User: The target is a Nif11-type protein from Cyanophyceae: MTELATQIPTSTVISMLLAINEENYSEFKKLELEFAENYGLETWEDVFNFRVMPALSKANTQWLLIQKCSKGYTVKEMA

The starting binder is a nanobody: QVQLVESGGGMVQPGGSLRLSCAASGFTVSNYLMSWVRRAPGKGPEWVSYIVGHTNLTLYADSVKGRFTISRDNAKNTLYLQMNSLKPEDTALYYCARIRISFMEVDYWGQGTQVTVSS

Backbone model:
């Protein structure tokens, strides 16, 4: 996890966790896009993988992935 | 550097079984969203399964549910796909992928391992 990702305020992480716990995907996406705009996608990936995901219940994790996978994911690049 | 190497594919008759392996290097698989993706002849990529590192939550496409099992061996930094009750429509090139959770995009994938199910 990058130095910048460790310095992100806990309040920012908590806002994302609350949106997920309330199953409010539109609020979560708003927070995600604002975060990525302010800090970049690489910092967002670190915060999500190392701070947000570990704090989720199994049920909240399942809900979130179903929301993100509802139309499948983009597979435009092949090895 | 990040590297994913798939193996374990082959030719099998309908109803048979195979276990695919994905050896990962350059990152710890249990920290990331990992997936198996397949590409059948003449078709676009189709996700097969996901595994979430921190919770061991797994998800499956409806077409494979009950027949395929994704798993992970953290000590070997290796992802597996156990495929049972194989059907001809499972014929595809199977890729192990690390997923960027932001937009559910493939971050890295390997070269793939071919699975062919025919009588």
């Amino acid at each position: 996890m990058t130095e910048l990702a460790t310095q992100i305020p806990t309040s920012t992480v908590i806002s994302m966790l609350l949106a997920i716990n309330e199953e409010n995907y539109s609020e979560f996406k708003k927070l995600e896009l604002e975060f990525a705009e302010n800090y970049g996608l690489e910092t967002w990936e670190d915060v999500f993988n190392f701070r947000v995901m570990p704090a989720l219940s199994k049920a909240n994790t399942q809900w979130l992935l179903i929301q993100k996978c509802s139309k499948g994911y983009t597979v435009k690049e092949m090895a | 550097q990040v590297q994913l190497v798939e193996s374990g594919g082959g030719m099998v008759q309908p109803g048979g079984s195979l276990r695919l392996s994905c050896a990962a290097s350059g990152f710890t698989v249990s920290n990331y969203l990992m997936s198996w993706v397949r590409r059948a002849p003449g078709k676009g990529p189709e996700w097969v399964s996901y595994i979430v590192g921190h919770t061991n939550l797994t998800l499956y496409a409806d077409s494979v549910k009950g027949r395929f099992t994704i798993s992970r061996d953290n000590a070997k930094n290796t992802l597996y796909l156990q495929m049972n009750s194989l059907k001809p429509e499972d014929t595809a090139l199977y890729y192990c992928a690390r997923i960027r959770i932001s937009f559910m995009e493939v971050d890295y994938w390997g070269q793939g391992t071919q699975v062919t199910v025919s009588s």

Where do they meet?

Model: The binder's CDR loops lie against target helices carrying Trp44, Glu45, Phe48, Leu65 and Lys68, while its framework and CDR3 meet the target loop from Tyr73 to Met78. Numbering is sequential along each chain. All structures and binding effects here are computed, not measured.

User: What happens with alanine in place of binder Val52 and proline in place of Val106?

Model: Val52, in CDR2, touches target Thr61, and Val106, in CDR3, touches target Val75. Predicted affinity is much higher, so this design becomes the baseline. The binder shifts: Ala52 grazes target Met53, Thr61 and Leu65, Pro106 meets target Met78, and binder Ile101 reaches target Trp44. Better overall seating may explain it, but neither substitution can be credited alone.

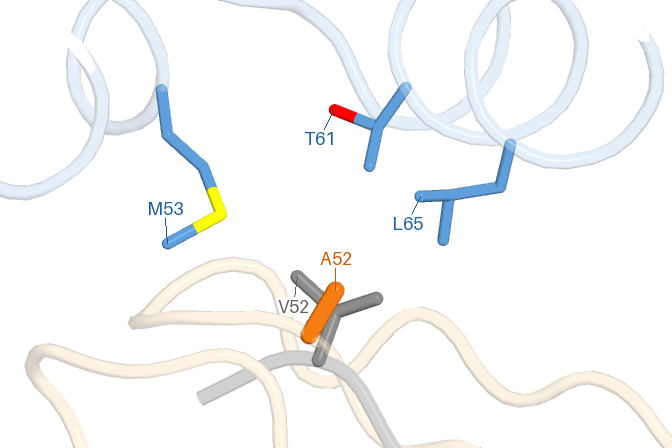
Alanine (orange) in place of Val52 (gray), with target Met53, Thr61 and Leu65 in blue. The close-ups each come from a single predicted structure, whose polar contacts are dashed; a bond that most other predictions lack is treated as absent in the text.

User: And asparagine in place of Ser102?

Model: This CDR3 serine hydrogen-bonds to target Glu45 through its side chain, and to Glu45 and Lys68 through its backbone. The substitution brings a large predicted loss. No reliable bound arrangement emerges; perhaps the longer amide cannot fit where the small hydroxyl does.

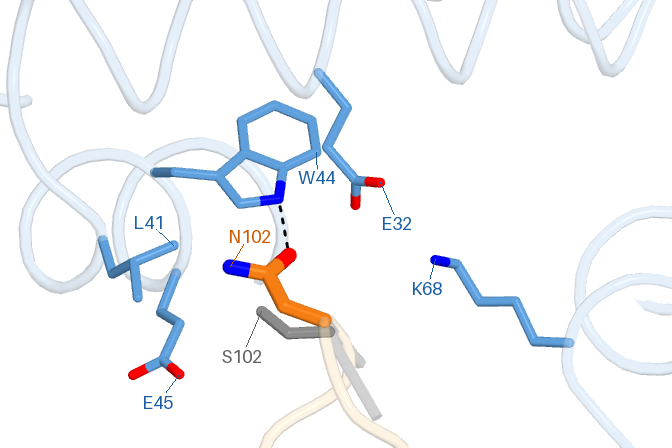
Asparagine in place of Ser102, with target Trp44, Glu45 and Lys68.

User: What about methionine in place of His54?

Model: His54, in CDR2, rests against target Pro54. Methionine is predicted to weaken binding greatly. It finds no lasting partner, and the binder moves, pulling its Asn31 and Tyr32 off target Phe50. New contacts with target Leu65 and Cys69 apparently cannot compensate.

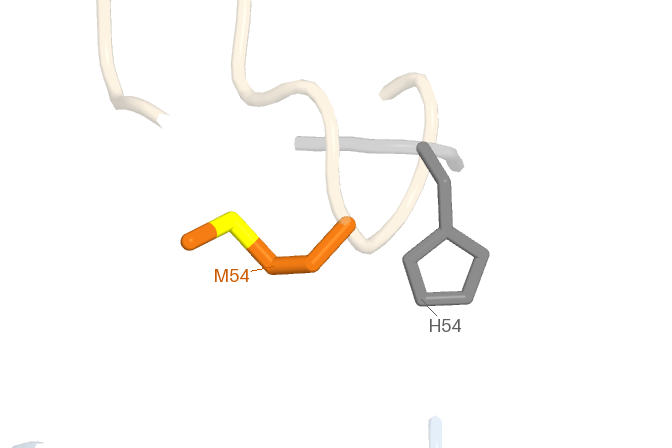
Methionine in place of His54, with the earlier binder laid onto the new pose.

User: How does glycine in place of Ile101 fare?

Model: Ile101, in CDR3, nestles against target Trp44, Phe48 and Lys68, and its backbone hydrogen-bonds to Glu45 and Lys68. Predicted affinity is far lower. In a shifted complex, glycine only brushes target Glu45, Phe48 and Asn49. Removing the side chain probably costs hydrophobic burial and loosens the loop.

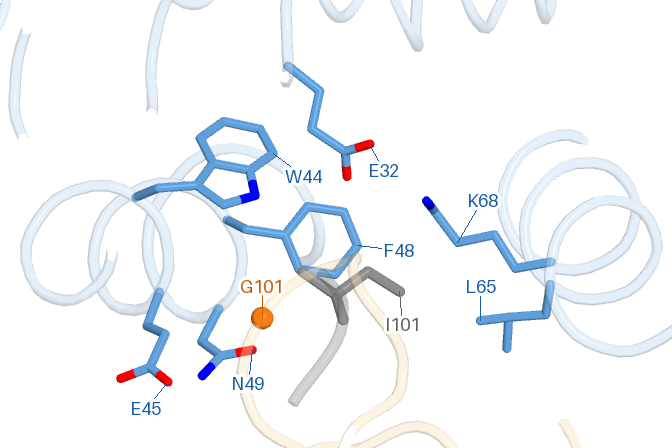
Glycine in place of Ile101, with target Trp44, Glu45 and Phe48.

User: And glutamate in place of Met104?

Model: Met104, also in CDR3, lies against target Lys68 and Tyr73. Glutamate is expected to reduce affinity sharply. The binder's placement becomes uncertain, but this spot plausibly prefers a nonpolar chain to a charge, despite the nearby lysine.

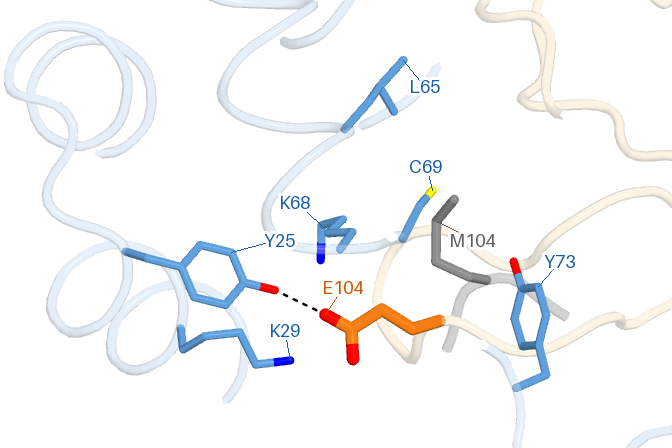
Glutamate in place of Met104, with target Lys68 and Tyr73.

User: What does leucine in place of Ile101 do?

Model: It replaces the side chain touching target Trp44, Phe48 and Lys68, and the predicted loss is large. The binder shifts, and leucine meets target Phe48, Met53 and Lys68, without Trp44 or the backbone hydrogen bonds. Since the two residues are isomers, the position of the branch seems to matter.

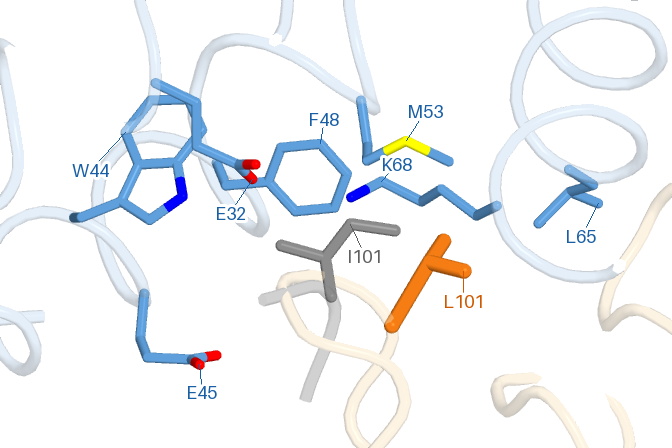
Leucine in place of Ile101, with target Trp44, Phe48 and Met53.

User: What about aspartate in place of Phe103?

Model: In the baseline, this CDR3 ring touches target Tyr73. Aspartate is predicted to strengthen binding, and this design becomes the baseline. It makes no stable target contact, and binder Arg100 loses a salt bridge to target Glu42, so the contacts do not explain the result.

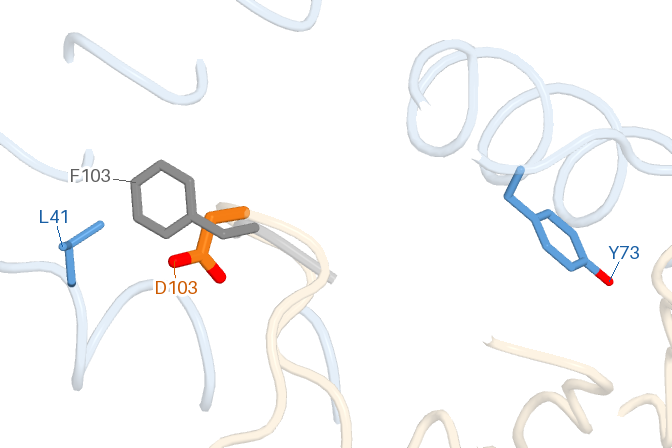
Aspartate in place of Phe103, with target Leu41 and Tyr73.

User: And methionine in place of Ile101?

Model: Isoleucine still sits against target Trp44, Phe48 and Lys68. With methionine, predicted affinity is much lower. The backbone hydrogen bonds survive, as do the Phe48 and Lys68 contacts, but Trp44 is lost. That suggests the site needs isoleucine's compact, beta-branched shape as well as those bonds.

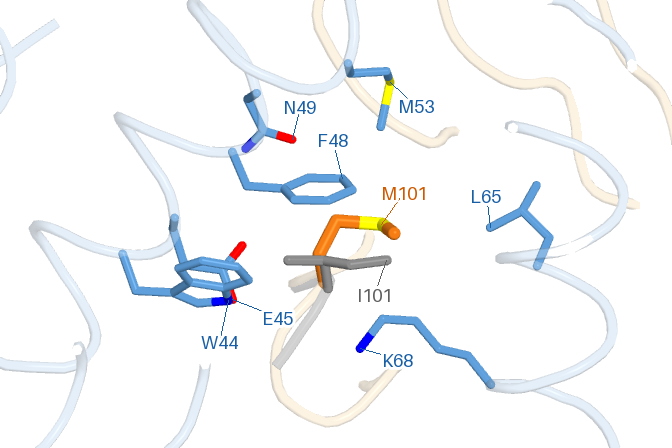
Methionine in place of Ile101, with target Trp44, Phe48 and Lys68.

User: How about glutamate in place of Tyr32 together with leucine in place of Ile101?

Model: Tyr32, in CDR1, contacts target Asn49 and Phe50, while Ile101 contacts target Trp44, Phe48 and Lys68. The pair is expected to reduce affinity greatly, and no dependable complex is modelled. Leucine could account for this, given its earlier result, so glutamate's share is unknown.

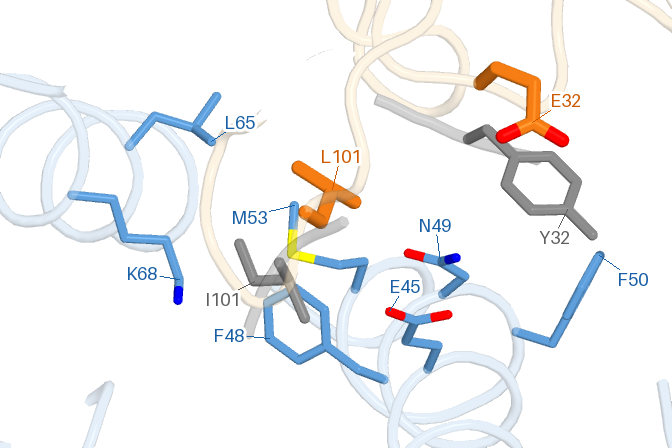
Leucine in place of Ile101 and glutamate in place of Tyr32, with target Phe48, Asn49 and Phe50.

User: What happens with alanine in place of Leu57?

Model: Leu57, in CDR2, touches target Lys58, Thr61 and Gln62. Alanine gives a predicted gain and joins the baseline. It keeps Thr61 and Gln62, while the backbone of binder Thr58 gains a hydrogen bond to Gln62. Framework Pro45 and Trp47 also reach target Met78 and Cys69, respectively. The smaller side chain may let the binder settle closer to the helix.

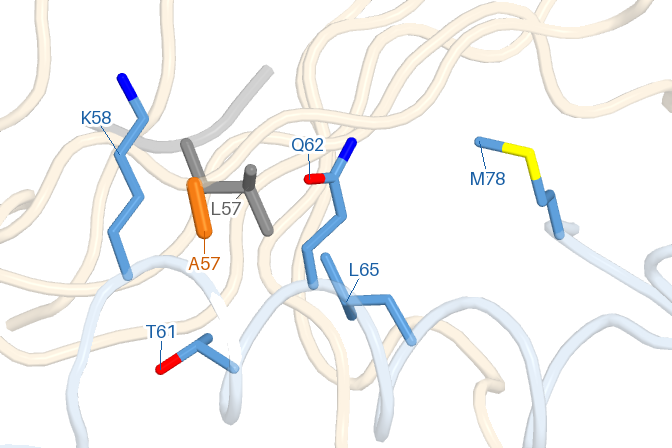
Alanine in place of Leu57, with target Lys58, Thr61 and Gln62.

User: And phenylalanine in place of binder Tyr50, with proline in place of Ile101?

Model: Tyr50, in CDR2, touches target Cys69, and Ile101 holds its place by target Trp44, Phe48 and Lys68. Predicted affinity is far lower, and the binding geometry is unresolved. Proline restricts the backbone and lacks an amide hydrogen, which could disrupt CDR3's hydrogen bonds, though the two substitutions cannot be separated.

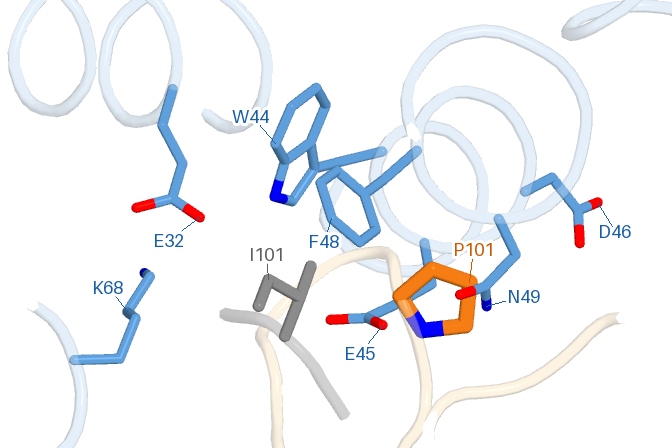
Proline in place of Ile101, laid onto the earlier design's pose, with target Trp44, Glu45 and Lys68.

User: What about isoleucine in place of binder Leu33?

Model: This CDR1 leucine contacts target Leu65. Predicted affinity is about the same, so the baseline stays. Isoleucine keeps that contact, and binder Ile101 adds one with target Leu64. Either branching pattern seems acceptable at position 33.

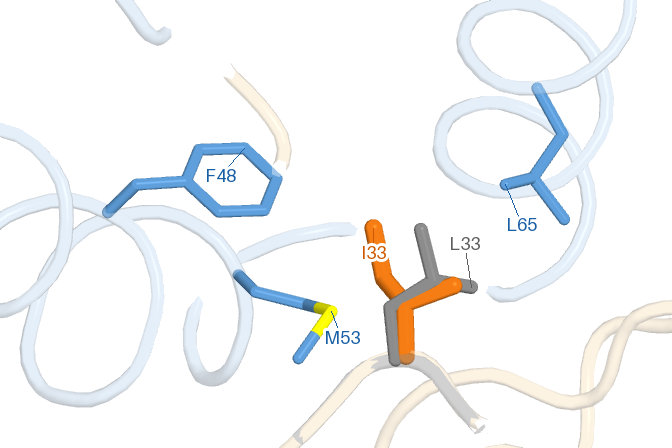
Isoleucine in place of Leu33, with target Phe48, Met53 and Leu65.

User: How does aspartate in place of Met104 fare?

Model: Met104 lies against target Lys68 and Tyr73, with a backbone hydrogen bond to Tyr73. Aspartate is predicted to weaken binding. It forms a salt bridge with Lys68 but loses Tyr73, and binder Trp109 leaves target Ala79. As with glutamate, a charge seems a poor exchange for methionine's nonpolar surface.

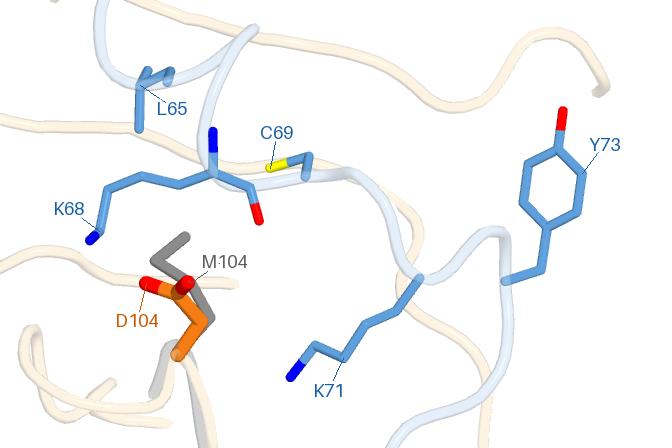
Aspartate in place of Met104, with target Lys68 and Tyr73.

User: And arginine in place of Asn31, with leucine in place of Ala57?

Model: Asn31, in CDR1, touches target Phe50, and Ala57 touches target Thr61 and Gln62. This design shows a predicted loss. Arginine keeps Phe50 and leucine regains target Lys58, but binder Thr58 loses its bond to Gln62, and binder Trp47 leaves target Cys69. That fits renewed crowding at position 57, although arginine may contribute.

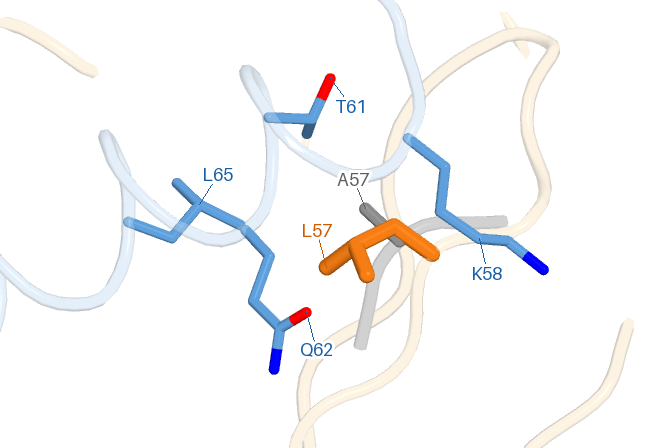
Leucine in place of Ala57, with target Lys58, Thr61 and Gln62.

User: What does glutamine in place of Thr55 do?

Model: Thr55, in CDR2, rests on target Lys58. Predicted affinity is essentially unchanged, and threonine stays. Glutamine keeps the contact and adds a hydrogen bond to the lysine's backbone, perhaps merely replacing one with water.

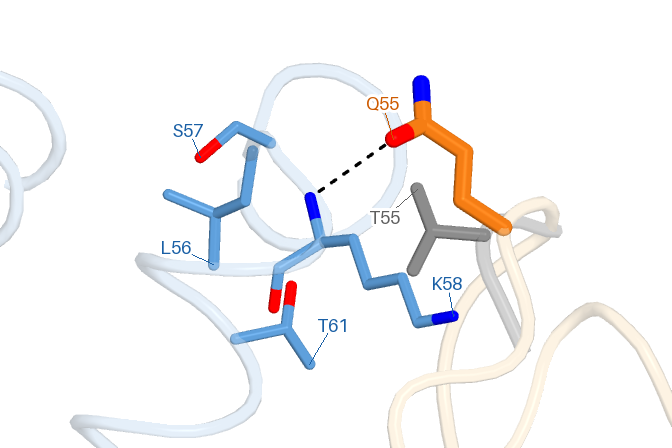
Glutamine in place of Thr55, with target Ser57, Lys58 and Thr61.

User: And aspartate in place of Glu105?

Model: Glu105, in CDR3, touches target Val75 and Lys76 and hydrogen-bonds to the latter's backbone. Expected affinity holds roughly level, leaving the baseline as it is. Aspartate keeps that bond and trades the packing for hydrogen bonds to target Tyr73, apparently an even exchange.

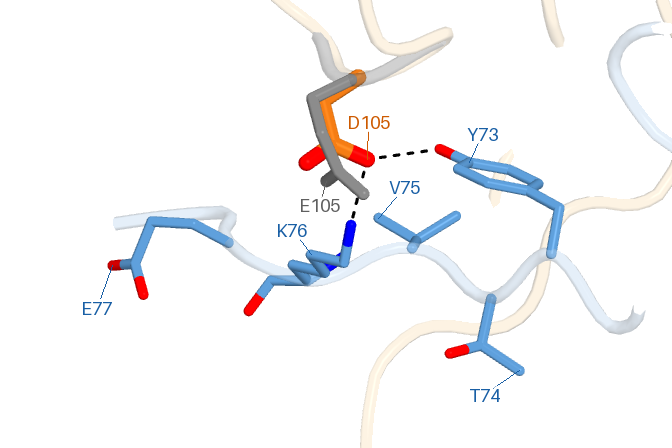
Aspartate in place of Glu105, with target Tyr73, Val75 and Lys76.

User: Which design is best overall?

Model: The one carrying Ala52, Ala57, Asp103 and Pro106. Its predicted affinity is much higher than the starting design's, and its interface is modelled with confidence: QVQLVESGGGMVQPGGSLRLSCAASGFTVSNYLMSWVRRAPGKGPEWVSYIAGHTNATLYADSVKGRFTISRDNAKNTLYLQMNSLKPEDTALYYCARIRISDMEPDYWGQGTQVTVSS

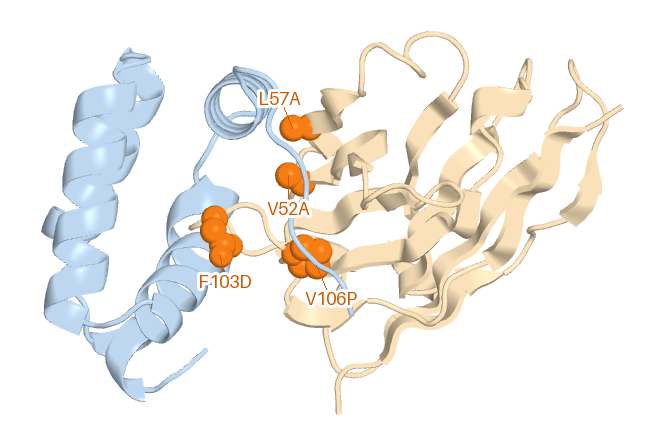
The final complex, with the target pale blue, the binder pale orange and side chains that differ from the start as orange spheres.

User: What does this target want from a binder?

Model: The predictions favor a CDR3 with isoleucine at 101 against target Trp44 and Phe48, serine's small hydroxyl at 102 for target Glu45, and nonpolar methionine at 104 beside target Lys68 and Tyr73. Hydrophobic framework residues, including Val37, Pro45, Trp47 and Trp109, cover the target loop around Val75 and Met78.

They also favor small alanine at binder position 57, aspartate over phenylalanine at 103, and Ala52 with Pro106 as a pair. Positions 33, 55 and 105 tolerate the similar residues tried. They argue against replacing Ile101, even with another hydrophobic residue, and against asparagine at 102, methionine at 54 or an acidic side chain at 104.